# Antibody Fv design against a pentatricopeptide repeat-containing protein from Mesangiospermae

Target sequence: MEMKGLLPSIVTYNSLLRKLCEAGQMKDANNLLNEMSDKKIEPDNVTCNTLINAYCKIGDMESAWKFRNKMLEGGLVQDQFTYKALIHGFCKTREMDKAKELLFETIS

Starting Fv (each chain numbered sequentially; H: marks heavy-chain residues, L: light-chain residues, and target residues have no prefix): VH: DVQLQESGPSLVKPSQTLSLTCSVTGDSINIVGWSWIRKFPGNRLEYMGFVNKDGQTGYNPSLKSRISITRDTSKNQYYLDLNSVTTEDTATYYCANNYLNYWGQGTLVTVSA VL: DIVLTQSPATLSVTPGNSVSLSCRASQSITDVLHWYQQKSHESPRLLIKYISERVSGIPSRFSGSGSGTDFTLSINSVETEDFGMYFCQQLRGNLKTFGGGTKLEIK

The predicted pose of the binder on its target:
Amino acid sequence: MEMKGLLPSIVTYNSLLRKLCEAGQMKDANNLLNEMSDKKIEPDNVTCNTLINAYCKIGDMESAWKFRNKMLEGGLVQDQFTYKALIHGFCKTREMDKAKELLFETIS
Amino acid sequence: DVQLQESGPSLVKPSQTLSLTCSVTGDSINIVGWSWIRKFPGNRLEYMGFVNKDGQTGYNPSLKSRISITRDTSKNQYYLDLNSVTTEDTATYYCANNYLNYWGQGTLVTVSA
Amino acid sequence: DIVLTQSPATLSVTPGNSVSLSCRASQSITDVLHWYQQKSHESPRLLIKYISERVSGIPSRFSGSGSGTDFTLSINSVETEDFGMYFCQQLRGNLKTFGGGTKLEIK
Repeated sequence: MEMKGLLPSIVTYNSLLRKLCEAGQMKDANNLLNEMSDKKIEPDNVTCNTLINAYCKIGDMESAWKFRNKMLEGGLVQDQFTYKALIHGFCKTREMDKAKELLFETIS
Repeated sequence: DVQLQESGPSLVKPSQTLSLTCSVTGDSINIVGWSWIRKFPGNRLEYMGFVNKDGQTGYNPSLKSRISITRDTSKNQYYLDLNSVTTEDTATYYCANNYLNYWGQGTLVTVSA
Repeated sequence: DIVLTQSPATLSVTPGNSVSLSCRASQSITDVLHWYQQKSHESPRLLIKYISERVSGIPSRFSGSGSGTDFTLSINSVETEDFGMYFCQQLRGNLKTFGGGTKLEIK
């Protein structure tokens, strides 16, 4: 299947990841992330926002937060989509201290 | 299999700019973000800041506008500039990837008259 | 800012005995608490990531535990190559900070 220069790109992985997340297949999405890691393809903001939003939608704020921390360690800078998904998710799960912390980060 | 090496002056005078280079070799194509860390006399470690694959930076607030981290990806080189140094900036300086699991050997920089 | 306080500053141990190194945070930490070892004239080496995940190649005598503000690095049956400095490290936002370190030395 793969020829030199035809290996999956970050764009390809993000497209597959989006489809898996839309289908609610979070286990398969995590397996895809592991494949990305094995191929030394670093997640980007699209990768991060897709996963964070998916976890927030299913109410798994622990996984969303842990993944957000992993992306920050790698040097990704949160954007408005990241903040929006997390703030909304924490508000819906009534974790208001974390929601307030994030809101103040966006105002600063 | 990533190797990092710091280079630059070992002695800098107060008020000058400390400038260091981190050269990255090996299988580094998928490690896209780089950090600078320093170790003071007395063994305290301080994270200084990073640059990511998109050229965005984040700096330790204690260093404020004195710090600049830049890159030349065509040379696989990353740079630290620390302005207006004092003797309190004497430390061993390390470069590392952003996950801090690959570190250079460190370079001692002494700031004295 | 989160301050990490490591204790004791120095820990003397006879090889073969077990030790625990403490790292306390000024605020609660969710998951990013890493442990590093630094031997004399060497660069720091990552031992434990995310509180308890041992890095590949790190001996099983090293383990991490804790939650909230209290974290521990345990070394079961200390060996002579284990002597050196140990640091904990956390992340809050884009800021990484290290504890002050514990020196593990031969008794």

All structures and binding outcomes here are computed predictions, not experimental measurements.

## 1. H:I29V + H:G33S

The CDR-H1 pair H:I29V + H:G33S is predicted to leave binding about the same. Neither side chain at H:29 holds a steady target contact. H:Ser33 adds a hydrogen bond to the backbone of Gly74, but the variant shows no net benefit, so the starting design remains the baseline.

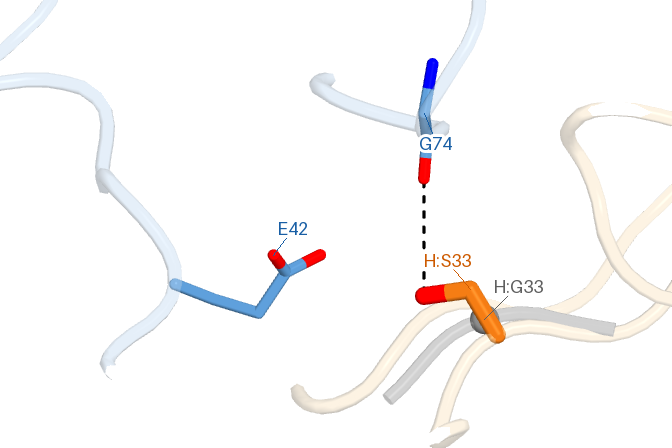
H:G33S near Glu42 and Gly74, with the old side chain in gray, the new one in orange and target residues in blue. These views use one predicted model apiece and draw its polar contacts as dashes; the text follows the consensus of the predictions, so the two can differ.

## 2. H:N30D + H:Y99T

Predicted binding changes little with H:N30D + H:Y99T. In CDR-H1, H:Asp30 loses the asparagine's packing and backbone hydrogen bond with Lys40. In CDR-H3, H:Thr99 gives up the tyrosine's hydrogen bond to Glu42 and only grazes Glu73 and Gly74. New packing elsewhere, including H:Phe50 on Val77, may compensate. Neither mutation is kept.

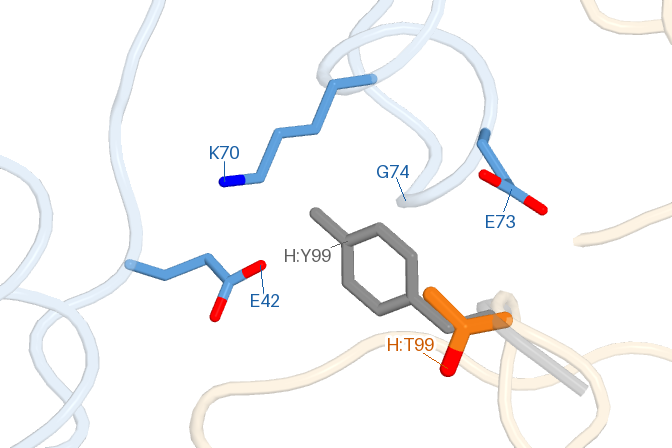
H:Y99T with Glu42, Lys70, Glu73 and Gly74.

## 3. H:F50Q + H:G58I

Together, H:F50Q + H:G58I in CDR-H2 are predicted to boost binding. H:Phe50 packs on Gly75, whereas H:Gln50 only brushes Glu73 to Gly75, and H:Ile58, like the glycine, has no steady contact here.

The gains appear elsewhere: H:Asp1 forms a salt bridge with Lys40, while H:Asn30 packs on Ile41 and makes a backbone-to-backbone hydrogen bond with Glu42. This suggests that the Fv settles differently against the target, though neither mutation can be credited alone. The variant becomes the baseline.

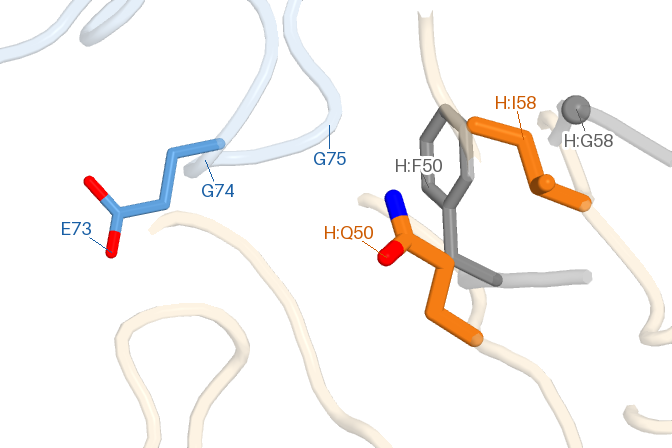
H:F50Q and H:G58I with Glu73, Gly74 and Gly75.

## 4. H:N98G + L:G93Q + L:N94Y

The combination H:N98G + L:G93Q + L:N94Y has no clear effect on predicted binding. In CDR-L3, L:Gln93 hydrogen-bonds to Glu105, and L:Tyr94, replacing an asparagine without steady contacts, packs on Leu72 and Val77 and bonds to the Gln78 backbone. Against this, H:Gly98 lacks the asparagine's packing and hydrogen bond with Gly74, and contacts with Lys40 and Lys70 disappear elsewhere. Gains and losses may cancel, and the baseline stands.

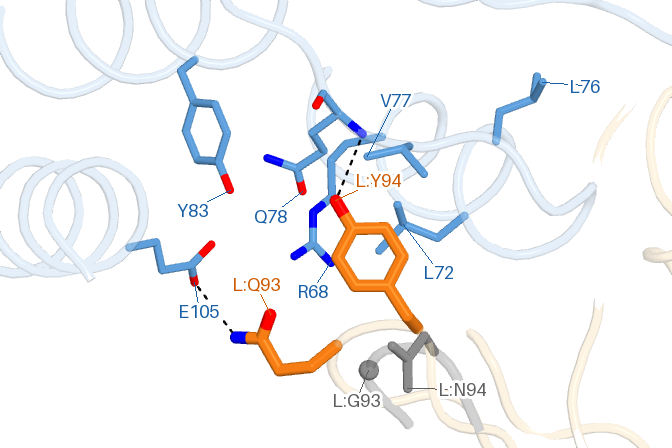
L:N94Y and L:G93Q with Leu72, Val77, Gln78, Glu105 and neighbouring target residues.

## 5. H:G33A + H:Q50V + H:N98G

H:G33A + H:Q50V + H:N98G is predicted to boost binding. H:Ala33 and H:Val50 both pack on Gly75, where their predecessors make only glancing target contacts. Glycine has no side chain, so compact nonpolar groups can lie close against its backbone.

H:Gly98 again gives up the bond to Gly74 but may let the loops approach more closely, and H:Lys53 gains a salt bridge with Asp44. The individual contributions are unresolved, and all three mutations enter the baseline.

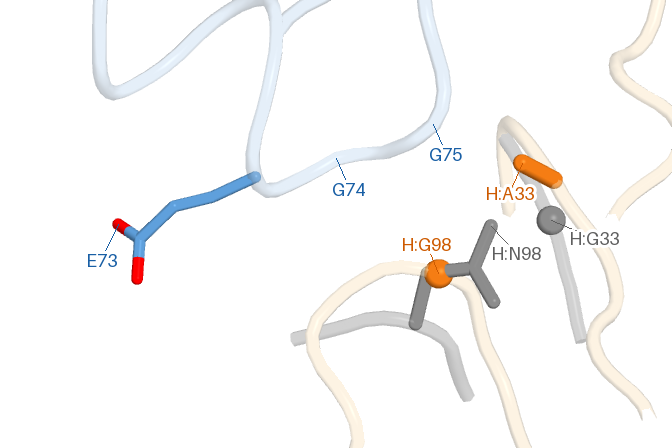
H:N98G and H:G33A with Glu73, Gly74 and Gly75.

## 6. H:I58G + H:G98N

Restoring two starting residues through H:I58G + H:G98N is predicted to diminish binding sharply. In the baseline, H:Ile58 now packs on Val77, a hydrophobic contact that glycine cannot supply. H:Asn98 packs on Gly74 and bonds to the Glu73 backbone, yet H:Val50 loses Gly75. The new hydrogen bond appears to be poor compensation for nonpolar packing along this target loop. The variant is discarded.

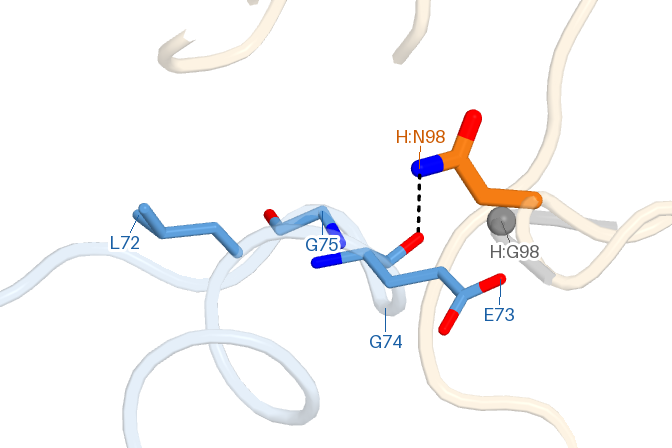
H:G98N with Leu72, Glu73, Gly74 and Gly75.

## 7. H:I31E + H:G98A + L:T30Q

A large drop in predicted binding follows H:I31E + H:G98A + L:T30Q. H:Ile31 packs on Glu42, whereas H:Glu31 makes no steady contact, possibly because the two acids repel. The neighbouring H:Asn30 and H:Val32 also lose their backbone hydrogen bonds with Glu42.

H:Ala98 adds packing on Gly74, and L:Gln30 in CDR-L1 reaches Trp65, without rescuing the variant. Release of CDR-H1 is a plausible cause, although crowding at H:98 could contribute. The baseline is retained.

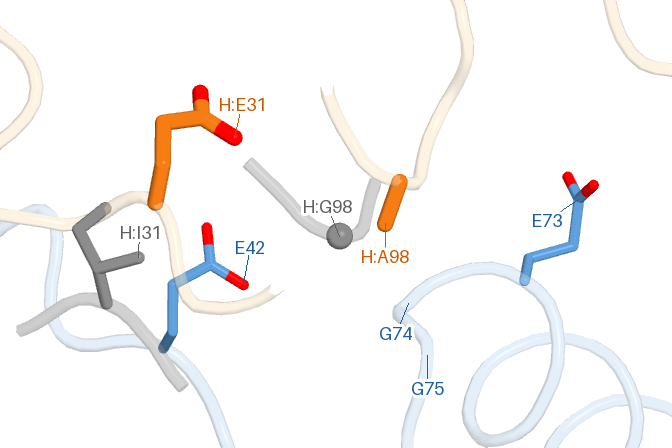
H:G98A and H:I31E with Glu42, Glu73, Gly74 and Gly75.

## 8. H:N52W + L:H34K

H:N52W + L:H34K is predicted to diminish binding severely. In the baseline, H:Asn52 of CDR-H2 hydrogen-bonds to the Gly75 backbone and L:His34 of CDR-L1 to Glu73. The variant has no reliably modelled pose, so its contacts cannot explain the result. Tryptophan may be too bulky, or lysine may fit poorly despite its complementary charge. Both mutations are dropped.

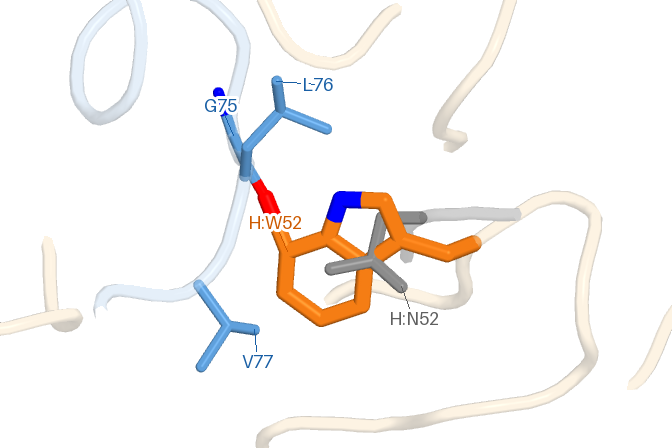
H:N52W with Gly75, Leu76 and Val77.

## 9. H:N52I + L:H34N

At the same positions, H:N52I + L:H34N is predicted to diminish binding. L:Asn34 preserves the hydrogen bond to Glu73. H:Ile52 packs on Gly75 and Leu76, but its side chain cannot bond to the backbone as asparagine does. H:Ala33 loses Gly75, H:Gln56 loses Val77, and L:Lys49 comes near the like-charged Lys70. A small polar side chain at H:52 may help align the surrounding contacts, and the baseline keeps its asparagine and histidine.

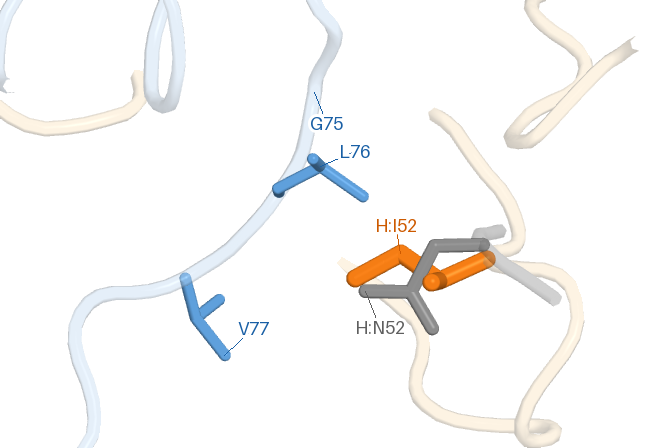
H:N52I with Gly75, Leu76 and Val77.

## 10. H:Y99F + H:Y102S

With H:Y99F + H:Y102S in CDR-H3, predicted binding is essentially unchanged. H:Phe99 retains the tyrosine's packing on Glu42, Pro43, Lys70, Glu73 and Gly74 while losing the hydrogen bond to the Lys70 backbone, which suggests that the ring matters more than the hydroxyl. H:Ser102 gives up only marginal contact with Lys40 and Glu42. The variant is not adopted.

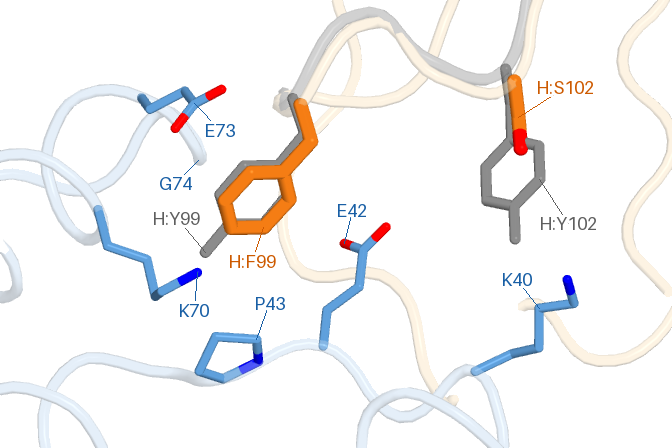
H:Y99F and H:Y102S with Lys40, Glu42, Pro43, Lys70, Glu73 and Gly74.

## 11. H:N97T + L:L91Q

H:N97T + L:L91Q is predicted to be roughly neutral for binding. In CDR-H3, H:Thr97 keeps the asparagine's hydrogen bond to Glu42. In CDR-L3, L:Gln91 still packs on Glu73 and exchanges the leucine's packing on Leu72 for a bond to its backbone. Both sites appear to tolerate uncharged substitutes of similar size, and the baseline is unchanged.

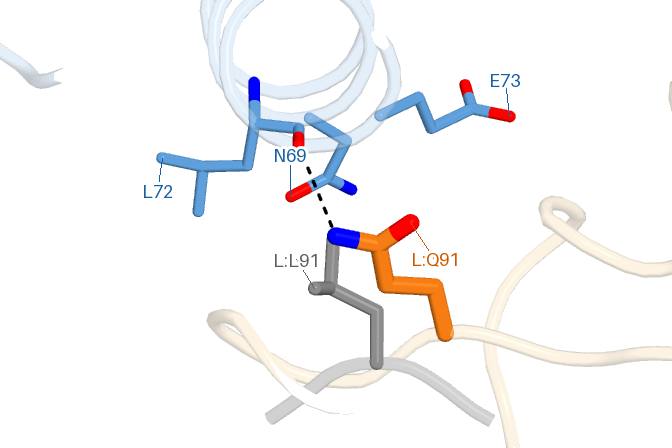
L:L91Q with Asn69, Leu72 and Glu73.

## 12. H:K53E + L:Y50G

The pair H:K53E + L:Y50G is predicted to diminish binding. Charge reversal at H:53 in CDR-H2 replaces the salt bridge to Asp44 with a close approach of like charges. In CDR-L2, L:Gly50 loses both the tyrosine's packing and its hydrogen bond with Glu73. Either loss could explain the outcome, and neither mutation is carried forward.

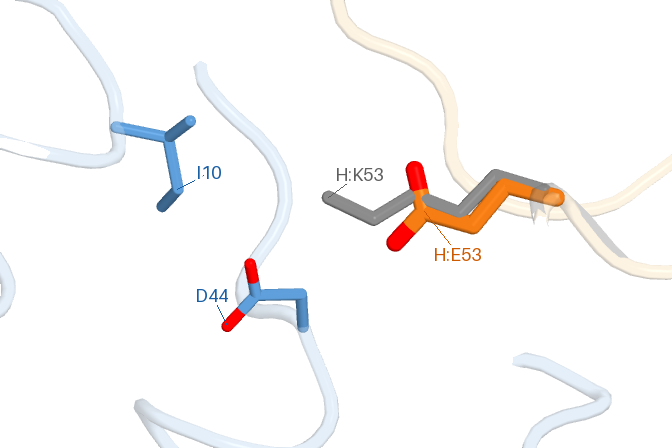
H:K53E with Ile10 and Asp44.

## 13. H:I58V + H:Y99T

Predicted binding is diminished by H:I58V + H:Y99T. The shorter H:Val58 scarcely reaches Val77. H:Thr99 keeps only Glu73 from the broad surface that tyrosine covers, and L:Val32 and L:Tyr50 stop packing on that glutamate. H:Y99T is tolerated in variant 2, so either the ring matters more in the present pose or the shortening at H:58 carries the cost. The baseline stays.

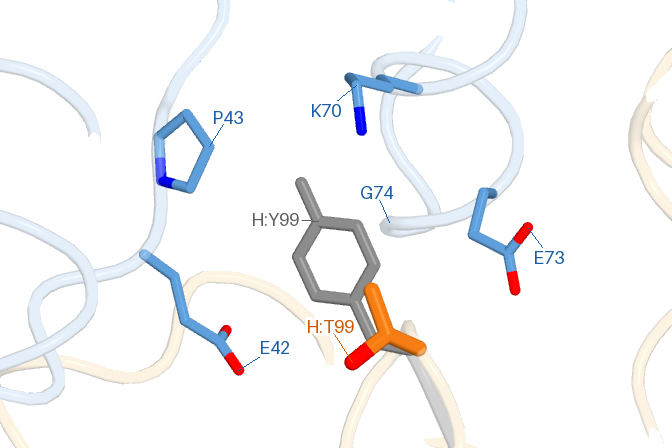
H:Y99T with Glu42, Pro43, Lys70, Glu73 and Gly74.

## 14. H:V32Y + H:D54H

H:V32Y + H:D54H is predicted to diminish binding greatly. H:Val32 packs on Glu42, Asp44 and Leu76 and bonds through its backbone to Glu42, whereas H:Tyr32 retains only the Glu42 packing. H:Asn30 and H:Ala33 lose contacts too, suggesting that the larger ring displaces CDR-H1. In CDR-H2, both aspartate and histidine at H:54 only skim the target. The variant is set aside.

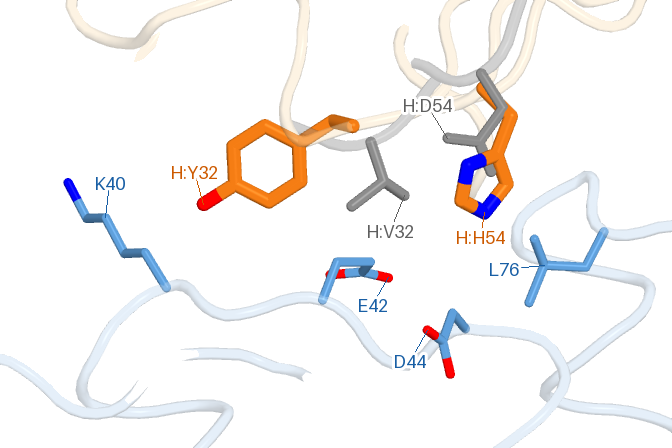
H:V32Y and H:D54H with Lys40, Glu42, Asp44 and Leu76, with the old binder superimposed on the new pose.

## 15. L:L33F + L:N94Y

The light-chain pair L:L33F + L:N94Y is predicted to boost binding. L:Asn94 only grazes Leu72, whereas L:Tyr94 packs on Leu72 and Val77 and hydrogen-bonds to the Gln78 backbone. Tyrosine suits this combination of hydrophobic side chains and accessible backbone. L:Tyr50 regains its bond to Lys70, while contacts with Asn69 are lost.

Neither residue at L:33 in CDR-L1 contacts the target steadily. However, L:Tyr94 makes the same contacts in variant 4 without a net gain, so the background or an indirect effect of L:Phe33 may matter. Both mutations join the baseline.

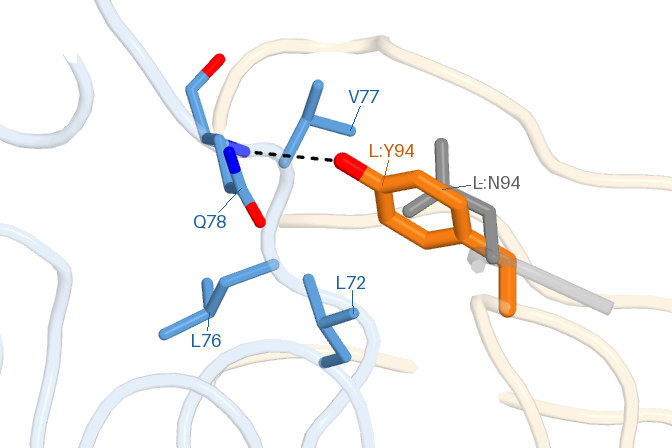
L:N94Y with Leu72, Leu76, Val77 and Gln78.

## 16. H:A33Y + L:L91R

H:A33Y + L:L91R is predicted to diminish binding steeply. H:Tyr33 extends the alanine's Gly75 packing to Gly74 and Leu76. L:Arg91 keeps the leucine's packing and adds a salt bridge with Glu73 and a bond to the Asn69 backbone. Meanwhile H:Asn52 loses its bond to Gly75, H:Val32 leaves Leu76 and H:Tyr99 leaves Pro43. The larger side chains probably gain contacts by displacing their neighbours, and they are not kept.

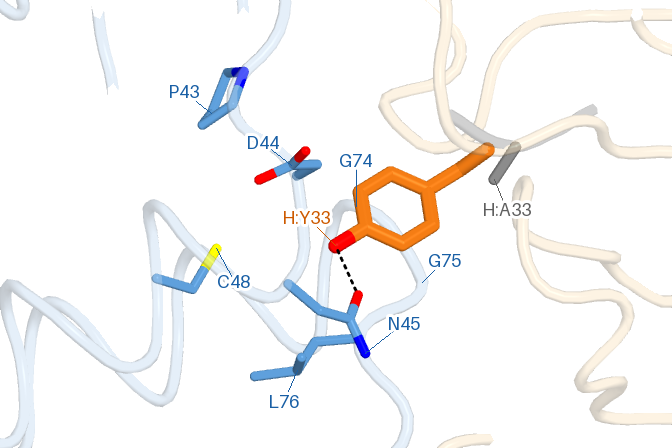
H:A33Y with Pro43, Asp44, Gly74, Gly75, Leu76 and neighbouring target residues.

## 17. H:N52F + H:Q56D

In CDR-H2, H:N52F + H:Q56D is predicted to diminish binding drastically. The mutations remove the asparagine that bonds to the Gly75 backbone and the glutamine that packs on Val77. As in variant 8, an aromatic residue at H:52 coincides with an uncertain pose, so no new contacts can be assigned. Crowding is plausible, as is a poor match between aspartate and the nonpolar Val77. The baseline holds.

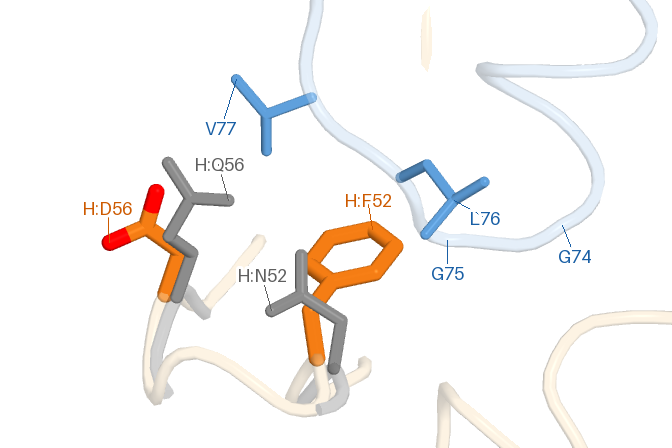
H:N52F and H:Q56D with Gly74, Gly75, Leu76 and Val77, with the variant superimposed on the earlier design's pose.

## The resulting design and the target's preferences

Variant 15 is the best design overall, carrying H:G33A + H:F50V + H:G58I + H:N98G + L:L33F + L:N94Y. Its interface is modelled with confidence, and it is predicted to bind far better than the starting Fv.

Final sequences: VH: DVQLQESGPSLVKPSQTLSLTCSVTGDSINIVAWSWIRKFPGNRLEYMGVVNKDGQTIYNPSLKSRISITRDTSKNQYYLDLNSVTTEDTATYYCANGYLNYWGQGTLVTVSA VL: DIVLTQSPATLSVTPGNSVSLSCRASQSITDVFHWYQQKSHESPRLLIKYISERVSGIPSRFSGSGSGTDFTLSINSVETEDFGMYFCQQLRGYLKTFGGGTKLEIK

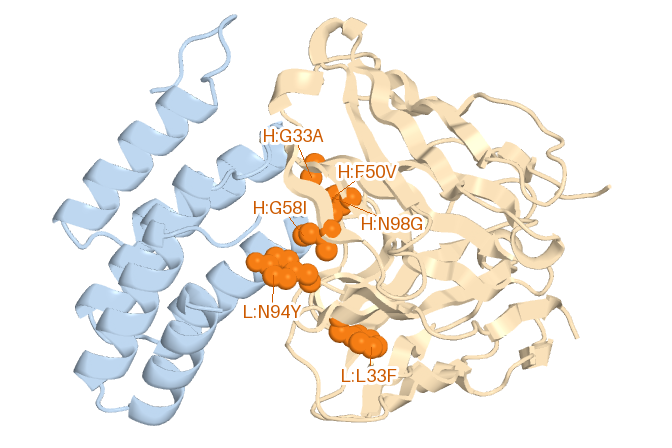
The final complex, with the target in pale blue, the binder in pale orange and side chains that differ from the start as orange spheres.

The predictions favor a close fit around Leu72 to Gln78, where a target helix ends and runs into a loop. Around Gly74 and Gly75, they favor glycine at H:98, compact nonpolar residues at H:33 and H:50, and asparagine at H:52 to bond to the backbone. Leu72 and Val77 suit more extensive packing, supplied by L:Tyr94, with L:Leu91 on the former and H:Ile58 and H:Gln56 on the latter. Glu73 takes hydrogen bonds from L:His34, L:Tyr50 and, at its backbone, L:Lys96.

Along the Lys40 to Asp44 loop, the favored arrangement combines backbone hydrogen bonds from H:Asn30 and H:Val32, aliphatic packing at H:31 and H:32, a small hydrogen-bonding residue at H:97 and a positive charge at H:53. An aromatic ring at H:99 bridges the two target regions.

Because the mutations come in groups, these preferences are inferences. The predictions disfavor bulky residues at H:32, H:33 and H:52, acids at H:31 and H:53, long cationic residues at L:34 and L:91, and shorter side chains at H:58 and L:50. Above all, they disfavor new contacts that come at the expense of the close fit against the two target loops.